# Fitting a nanobody to urease subunit beta

The surface this nanobody covers is a patch of strands and loops on urease subunit beta from Streptomyces coelicolor, where nonpolar side chains lie beside charged ones and exposed backbone. All structures and binding outcomes here are predictions from modelled complexes, not measurements.

The target sequence is: MIPGEILFADEPVAFNEGREAVRLTVLNTADRPVQVGSHYHFAEANPGLEFDRAAAHGRRLDIAAGTAVRFEPGIPVDVRLIPLAGARVVVGLRGATGGALDA

The starting nanobody is: EVQLLESGGGLVQPGGSLRLSCAASGFTVGDYYMSWVRQAPGKGPEWVSGIMPHQDKTYYARSVKGRFTISRDNSKNTLYLQMNSLRAEDTAVYYCARYDTPFYSDPRRRPQEYRGQGTLVTVSS

The two are predicted to dock like this:
């Protein structure tokens, strides 16, 4: 349930500002393309992608919502990662309604 | 002018070894992502191995991991591929490639690939 317990920092993470952004090189070592969407926790991306997963922890691609990056085999791509929002949300506690509701 | 010249290919029995070389000119191999790509008869190109600029981090396709080793010697401006425990499936023309990595958020940049003429590796009993 909890809607994320309040964000206690005064400073929201701004899209594309570079604050708290991490830049990584990603290489797809698999034999087929891999696509990763804007909201995906990047550290958990397909194991065929090689990159610093510790640096990617708690982060997502800094790209427009609903878009994705396609990683072709053997071609490195530089990406920018920003913190995931809402990582503290717990849902399903009351059963059905995802959480937030005590609704 | 960017030039890449592969050498070291040849005929070898299964289980054998070869070392491929790629002499580069017109750029410093240590400044770029460098890779080996192979193309077997009748098949499309297959990425084999890559080495990152500056930090010598190396990567391998699953089919060659543990058997092949990519390396470079910046003083000779040369990239290498040591191939051990060769199998018939490794038969291919091997190309050395420089690949310029685009930053994903700049659509005006295109990947640029430079490759040599290739060197033939034949693994046959």
């Amino acid at each position: 349930m909890i809607p994320g317990e309040i964000l206690f920092a005064d400073e929201p993470v701004a899209f594309n500002e570079g604050r708290e952004a991490v830049r990584l090189t990603v290489l797809n070592t698999a034999d087929r393309p891999v696509q990763v969407g804007s909201h995906y926790h990047f550290a958990e991306a397909n194991p065929g992608l090689e990159f610093d997963r510790a640096a990617a922890h708690g982060r997502r691609l800094d790209i427009a919502a609903g878009t994705a990056v396609r990683f072709e085999p053997g071609i490195p791509v530089d990406v920018r990662l920003i913190p995931l929002a809402g990582a503290r949300v717990v849902v399903g506690l009351r059963g059905a309604t995802g959480g937030a509701l005590d609704a | 002018e960017v030039q890449l010249l592969e050498s070291g290919g040849g005929l070898v029995q299964p289980g054998g070894s070869l070392r491929l070389s790629c002499a580069a000119s017109g750029f410093t191999v240590g400044d770029y992502y460098m890779s080996w790509v192979r193309q077997a008869p009748g098949k499309g190109p297959e990425w084999v191995s890559g080495i990152m600029p500056h930090q010598d981090k190396t990567y391998y396709a699953r089919s060659v991991k543990g058997r092949f080793t990519i390396s470079r010697d910046n003083s000779k401006n040369t990239l290498y591929l040591q191939m051990n425990s060769l199998r018939a499936e490794d038969t291919a023309v091997y190309y050395c490639a420089r690949y310029d990595t685009p930053f994903y958020s700049d659509p005006r940049r295109r990947p640029q690939e430079y490759r040599g003429q290739g060197t033939l590796v034949t693994v046959s009993s």

Numbering runs sequentially along each chain, without an antibody scheme, and residues belong to the binder unless assigned to the target.

Three binding loops, the CDRs, meet the patch. Tyr33 in CDR1 rests against target Leu27 and Pro76 and hydrogen bonds to the backbone of target Gly74. In CDR2, Met52 and Tyr59 share target Leu27, with Tyr59 also reaching target Thr29 and Glu50. CDR3 follows the target from Ile75 to Arg80. From the framework, Trp47 covers target Thr29 and Gly74.

Each variant is made from, and compared with, the working design, meaning the best so far.

## The rim and the CDR3 loop

Does a variant with Gly30Ile, Gln55Glu and Ser105Asp bind better or worse than the starting design? Neither; predicted binding is about the same. None of the original residues touches the target steadily. Asp105 brings a negative charge near target Asp62, and Tyr104 loses its hydrogen bond to that residue's backbone, yet no net cost shows.

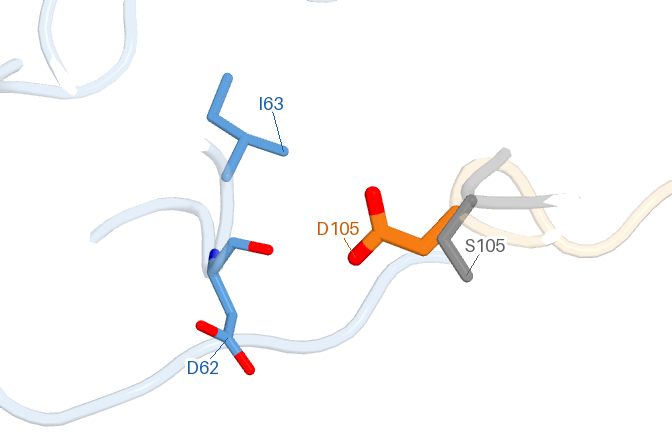
Ser105Asp is shown near target Asp62 and Ile63, with the old side chain gray, the new one orange and target residues blue. Here and below, any dashes link polar atoms that lie close in one sampled model; the discussion ignores those that don't recur across predictions.

Would Pro111Ala help or hurt? It probably hurts, according to the prediction. Neither residue holds a steady target contact from this CDR3 position, but Tyr104 again loses its hydrogen bond to target Asp62. Proline restricts backbone motion, so its removal may loosen the loop.

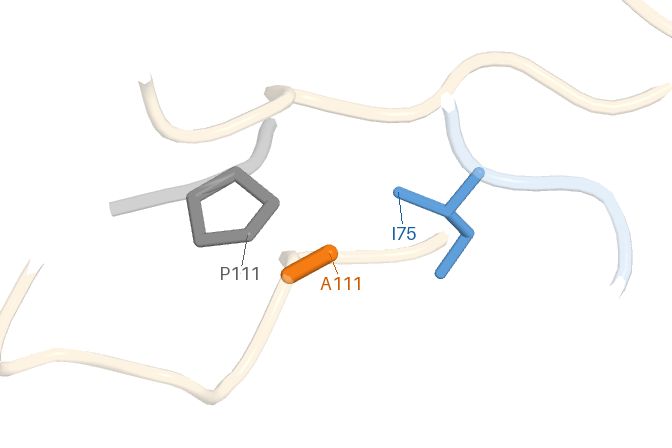
Pro111Ala is shown with target Ile75.

Would a variant with Gly30Arg, Thr101Pro and Pro102Val bind less well than the working design? Yes, predicted binding drops. Thr101 lies against target Pro76, Val77 and Asp78, whereas proline only grazes the last. Val102 gains a backbone hydrogen bond to target Asp78, but Phe103 leaves target Arg23 and Asp78, and Arg30 finds no steady partner. Lost packing may explain the drop, though no single substitution can be blamed.

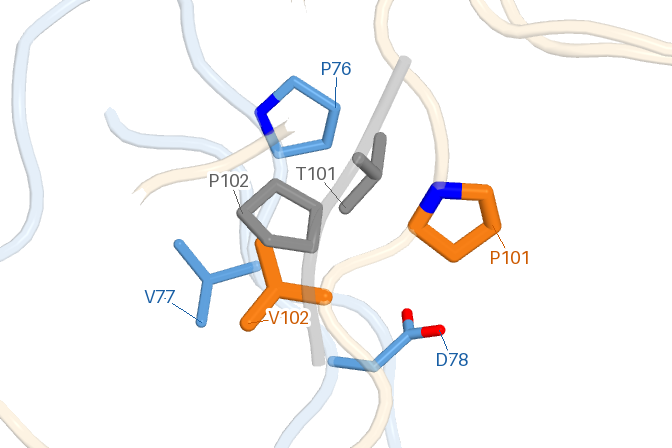
Thr101Pro and Pro102Val are shown with target Pro76, Val77 and Asp78.

Should a variant with Pro102Val alone bind worse? No, it is expected to bind about as well. A glancing contact becomes a backbone hydrogen bond with target Asp78, which may suit valine because it has the amide hydrogen that proline lacks. Meanwhile, Thr101 leaves target Val77 and Tyr104 leaves target Ile63, perhaps cancelling the gain.

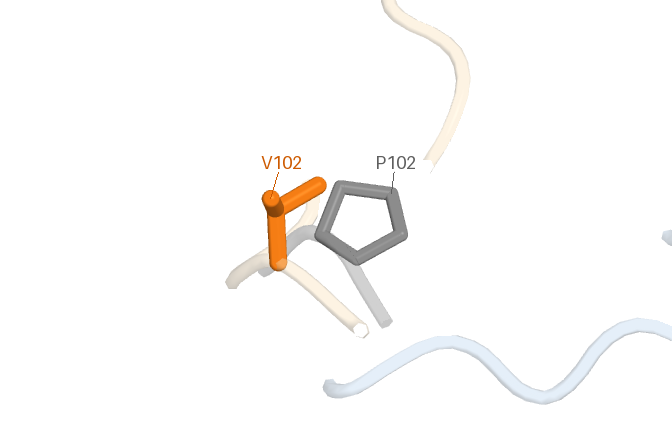
Pro102Val is shown with the old binder laid onto the new pose.

Is binding stronger or weaker with Arg109Tyr? It is predicted to be weaker. Neither side chain steadily touches the target from this CDR3 position, but the pose shifts: Tyr33 and Met52 leave target Leu27, and Tyr59 leaves target Thr29. The harm appears to be indirect.

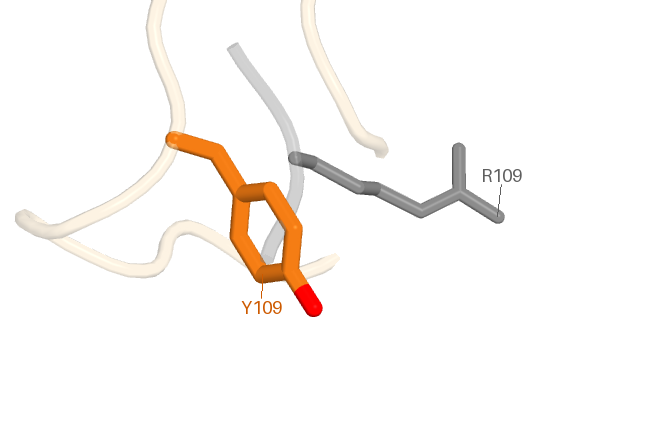
Arg109Tyr is shown with the old binder superimposed on the new pose.

Does the Tyr104Arg variant bind the target better or worse than the working design? Neither, in the model. Tyrosine touches target Asp62, Ile63, Val69 and Asp78 through Arg80, and forms hydrogen bonds to the target backbone. Arginine keeps only the contact with target Ile63. The contacts do not explain why so much can go at so little cost.

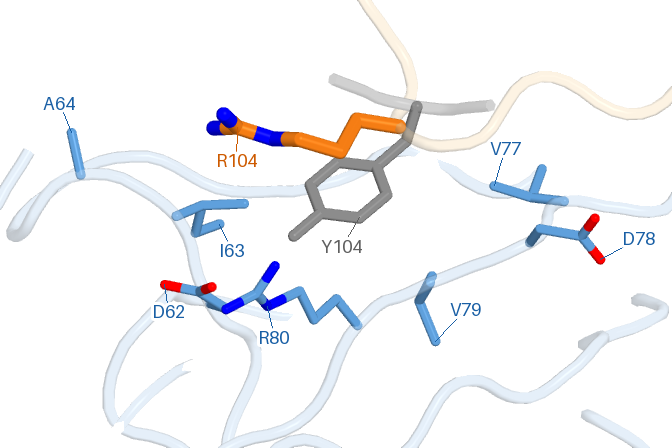
Tyr104Arg is shown with target Asp62 through Ala64 and Val77 through Arg80.

## Around target Leu27 and Pro76

Would Met52Tyr help or hurt the interaction? Neither, really, as predicted binding hardly moves. This CDR2 position trades target Leu27 for nearby Thr25. Tyr33 also loses target Leu27, while Phe103 gains a backbone hydrogen bond with target Val79, suggesting that the ring rearranges the fit without improving it.

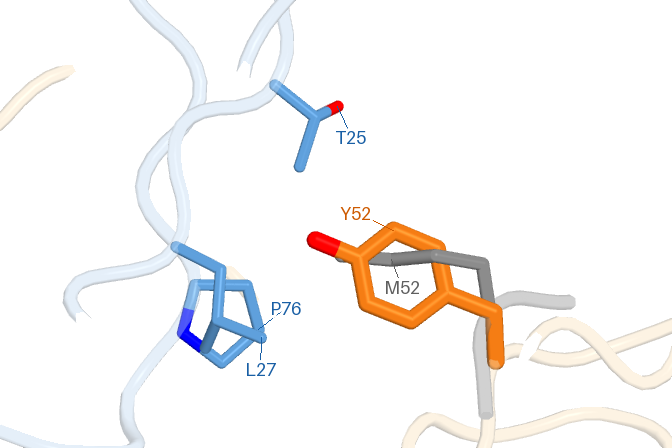
Met52Tyr is shown with target Thr25, Leu27 and Pro76.

Would the Pro102Met variant bind less well? No, about as well, by prediction. Like valine, methionine makes a backbone hydrogen bond with target Asp78 while neighbouring Thr101 loses packing, here against target Pro76 and Val77. Two differently shaped side chains thus seem to strike a similar trade.

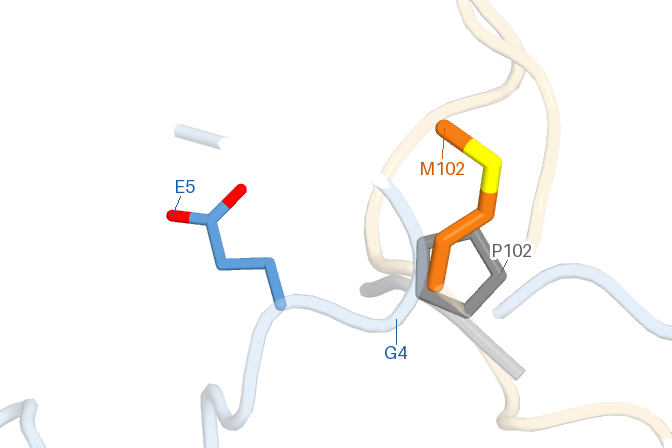
Pro102Met is shown with target Gly4 and Glu5, with the old binder laid onto the new pose.

Should the Tyr33Leu variant bind worse than the working design? Yes, it is predicted to bind far worse. The variant has no reliable placement on the target, so its contacts cannot be read. Leucine is hydrophobic but lacks both a flat ring and a hydroxyl, so it plausibly cannot reproduce tyrosine's fit among target Leu27, Gly74 and Pro76.

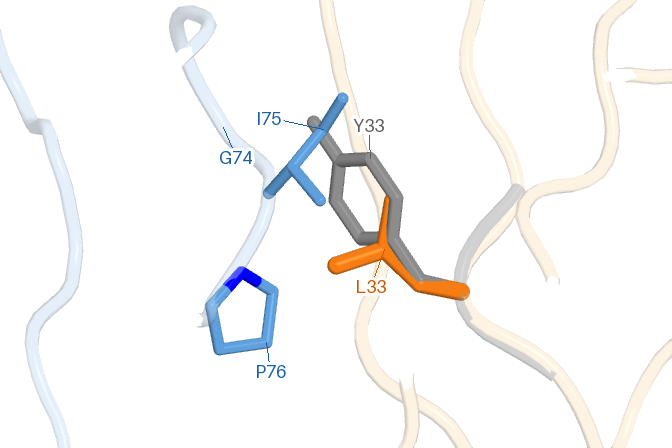
Tyr33Leu is shown with target Gly74, Ile75 and Pro76, with the old binder laid onto the new pose.

Is binding stronger or weaker with Pro53Glu, Thr58Ile and Thr101Pro? Neither; computed binding is about equal. The two CDR2 positions have no steady target contact before or after, and Pro101 gives up threonine's packing. The pose shifts, bringing Met52 onto target Pro76 and Trp47 onto target Pro73, which may compensate.

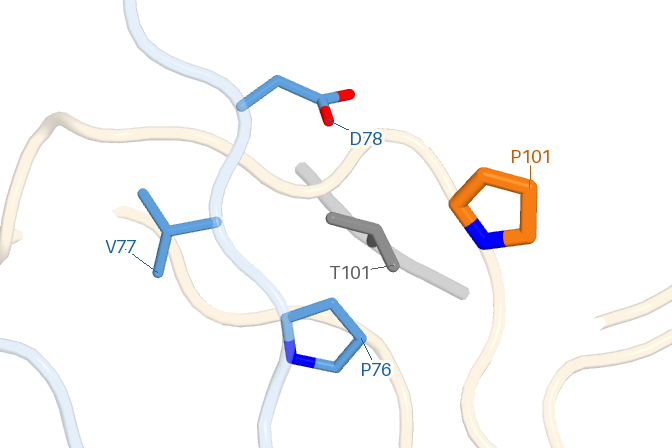
Thr101Pro is shown with target Pro76, Val77 and Asp78.

Does the variant with Tyr33Met, Tyr59Leu and Tyr104His bind better or worse? Predicted binding is far worse, and no trustworthy pose emerges. Each CDR loses a tyrosine that touches the target. The earlier leucine result makes position 33 a suspect, although this variant cannot separate the three effects.

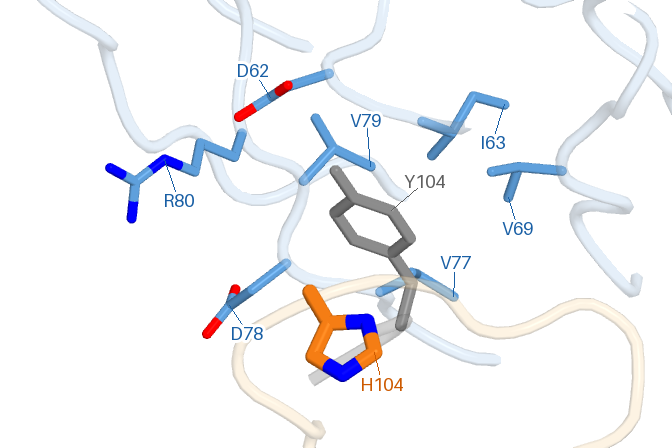
Tyr104His is shown with target Asp62, Ile63, Val69 and Val77 through Arg80.

## Along the target strand at Val77

Would Thr101Ile, Arg108Gly and Arg109Tyr help or hurt? They help predicted binding, and this variant replaces the start as the working design. Ile101 sets a larger nonpolar side chain against target Pro76 and Val77, Tyr109 now reaches that same valine, and position 108 stays out of steady contact. Since Arg109Tyr alone is unfavorable, its new neighbours may be what lets the ring settle there.

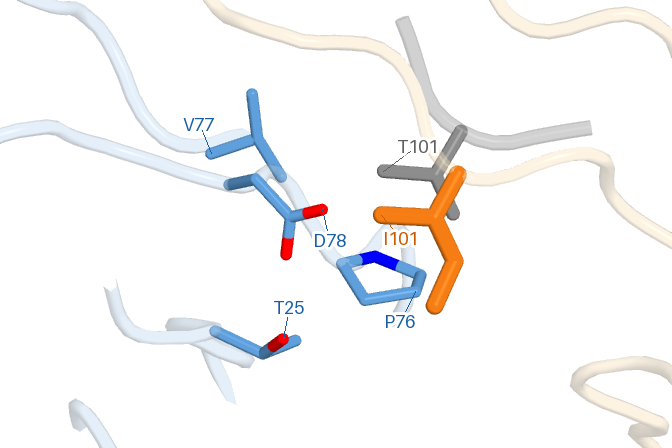
Thr101Ile is shown with target Thr25, Pro76, Val77 and Asp78.

Would the Ile101Val variant bind less well than this new working design? Yes, far less well in the prediction. Valine still touches target Pro76 and Val77, but Met52, Tyr59 and Phe103 lose target Leu27, Thr29 and Arg80, respectively. Isoleucine's extra carbon may help seat the whole binder, though the local contacts do not explain so large a loss.

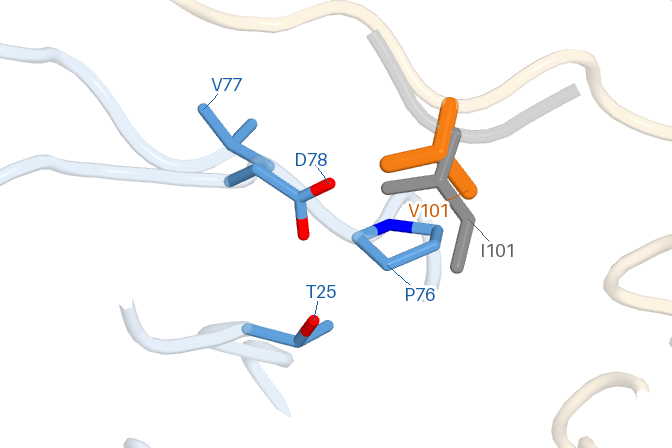
Ile101Val is shown with target Thr25, Pro76, Val77 and Asp78.

Should a variant with Met52Ser, Pro102Ile and Phe103Tyr bind worse? Yes, it is expected to. The short, polar serine loses methionine's contacts with target Thr25 and Leu27. Ile102 keeps the backbone hydrogen bond to target Asp78 that Pro102 now makes, but leaves target Val77, while Tyr103 leaves target Arg23 and Arg80. Any of these losses could contribute.

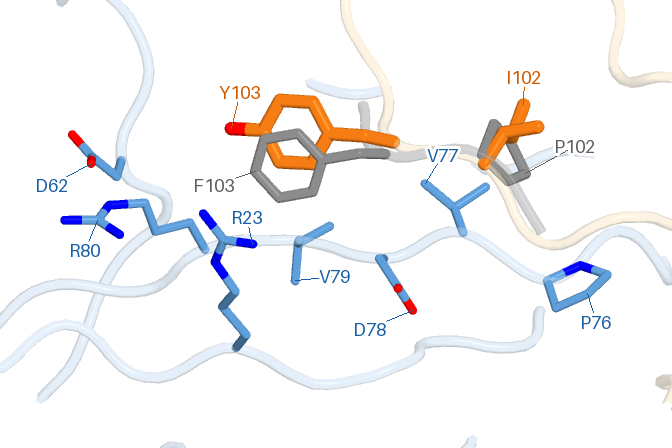
Phe103Tyr and Pro102Ile are shown with target Arg23, Asp62 and Pro76 through Arg80.

## The target's Ile75 loop and the surrounding surface

Is binding stronger or weaker with Tyr33Trp, Met52Trp and Tyr109Met? It is computed to be much weaker. Trp33 preserves tyrosine's contacts, including the hydrogen bond, and Trp52 adds target Phe8. However, Met109 loses target Val77 and Trp47 loses target Thr29. Added bulk or the missing ring at 109 could be responsible; new contacts alone do not guarantee a better fit.

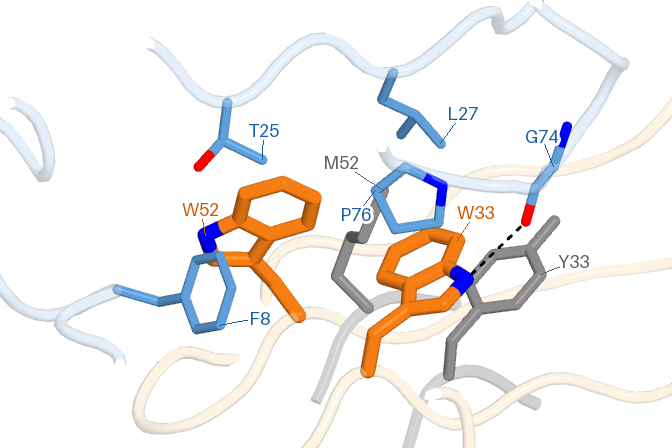
Tyr33Trp and Met52Trp are shown with target Phe8, Thr25, Leu27, Gly74 and Pro76.

Does the variant with Gln55Thr, Tyr99Ile and Pro111Ala bind the target better or worse? Predicted binding improves, and all three substitutions enter the working design. Ile99 takes over tyrosine's contact with target Ile75, while Ala111 only brushes that residue, which Pro111 rests against in the preceding design. Position 55 has no steady contact either way. Smaller nonpolar side chains may fit better here, but no substitution is isolated.

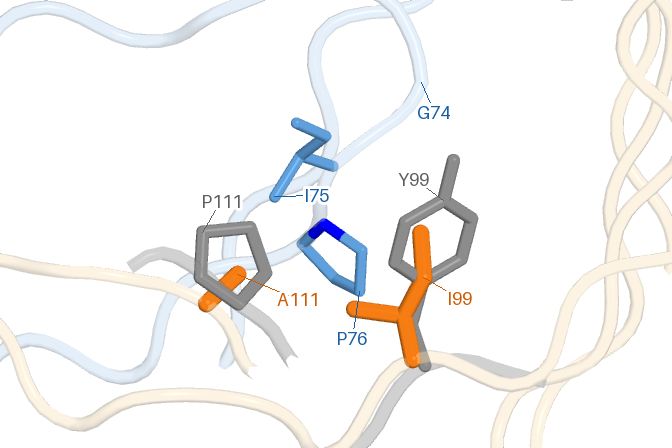
Tyr99Ile and Pro111Ala are shown with target Gly74, Ile75 and Pro76.

Would Asp106Ser help or hurt? It helps predicted binding slightly and is carried forward. Neither CDR3 side chain steadily touches the target, and Tyr104 loses target Arg80, so contacts do not account for the gain. Removing a negative charge may suit a loop that faces acidic target residues.

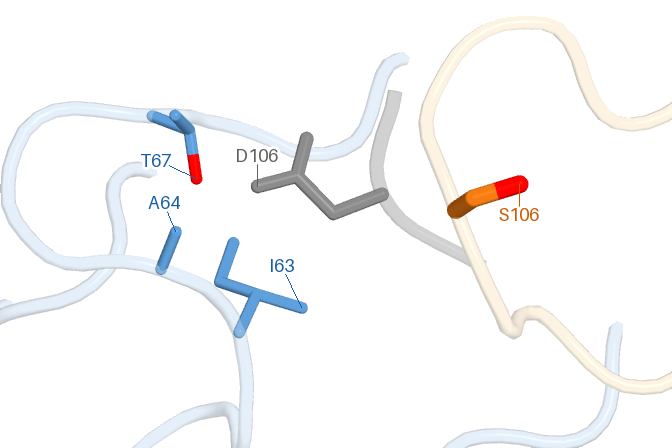
Asp106Ser is shown with target Ile63, Ala64 and Thr67.

Would a variant with Tyr59Ile, Tyr109Trp and Gln112Phe bind less well? Yes, modelled binding falls sharply. Ile59 keeps target Leu27 and Thr29 but misses Glu50. Trp109 loses tyrosine's contact with target Val77 and its hydrogen bond to the backbone of target Arg70. The pose shifts, and Tyr33 loses its hydrogen bond too. These losses apparently outweigh Phe112 reaching target Ile75 and Lys57 forming a salt bridge with target Glu50.

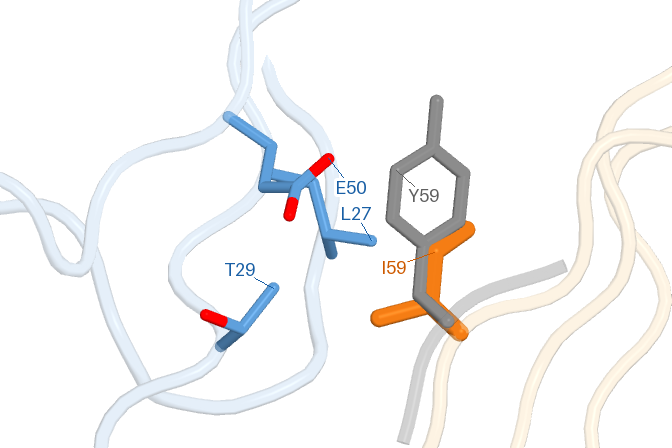
Tyr59Ile is shown with target Leu27, Thr29 and Glu50.

## The whole interface

The best design carries Gln55Thr, Tyr99Ile, Thr101Ile, Asp106Ser, Arg108Gly, Arg109Tyr and Pro111Ala. It is predicted to bind far better than the start, with a confidently modelled interface.

Its sequence is: EVQLLESGGGLVQPGGSLRLSCAASGFTVGDYYMSWVRQAPGKGPEWVSGIMPHTDKTYYARSVKGRFTISRDNSKNTLYLQMNSLRAEDTAVYYCARIDIPFYSSPGYRAQEYRGQGTLVTVSS

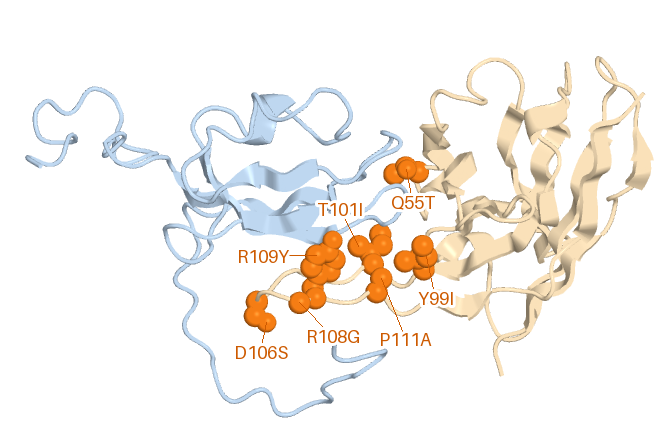
The final complex is shown with the target pale blue, the binder pale orange and side chains that differ from the start as orange spheres.

The predictions favor a binder that covers the target's nonpolar patch and hydrogen bonds to the backbone around it. The clearest preferences are tyrosine at 33, spanning target Leu27 and Pro76 while bonding to Gly74, and isoleucine at 101, against target Thr25 and Pro76 through Asp78. Combined substitutions also support Ile99 on target Ile75 and, alongside Ile101 and Gly108, a tyrosine at 109 that reaches target Val77 and the Arg70 backbone.

The favored design keeps the large side chains of Trp47, Met52 and Tyr59 around target Leu27. Pro102 and Tyr104 pair with the backbone of target Asp78, while Phe103 lies along that strand. In the starting design, positions 52, 102 and 104 tolerate the single substitutions tried, without gaining from them.

The predictions argue against leucine at 33, valine at 101 and tyrosine introduced alone at 109. They also discourage combinations that replace Tyr33, Tyr59 or an established Tyr109, even when new contacts appear elsewhere.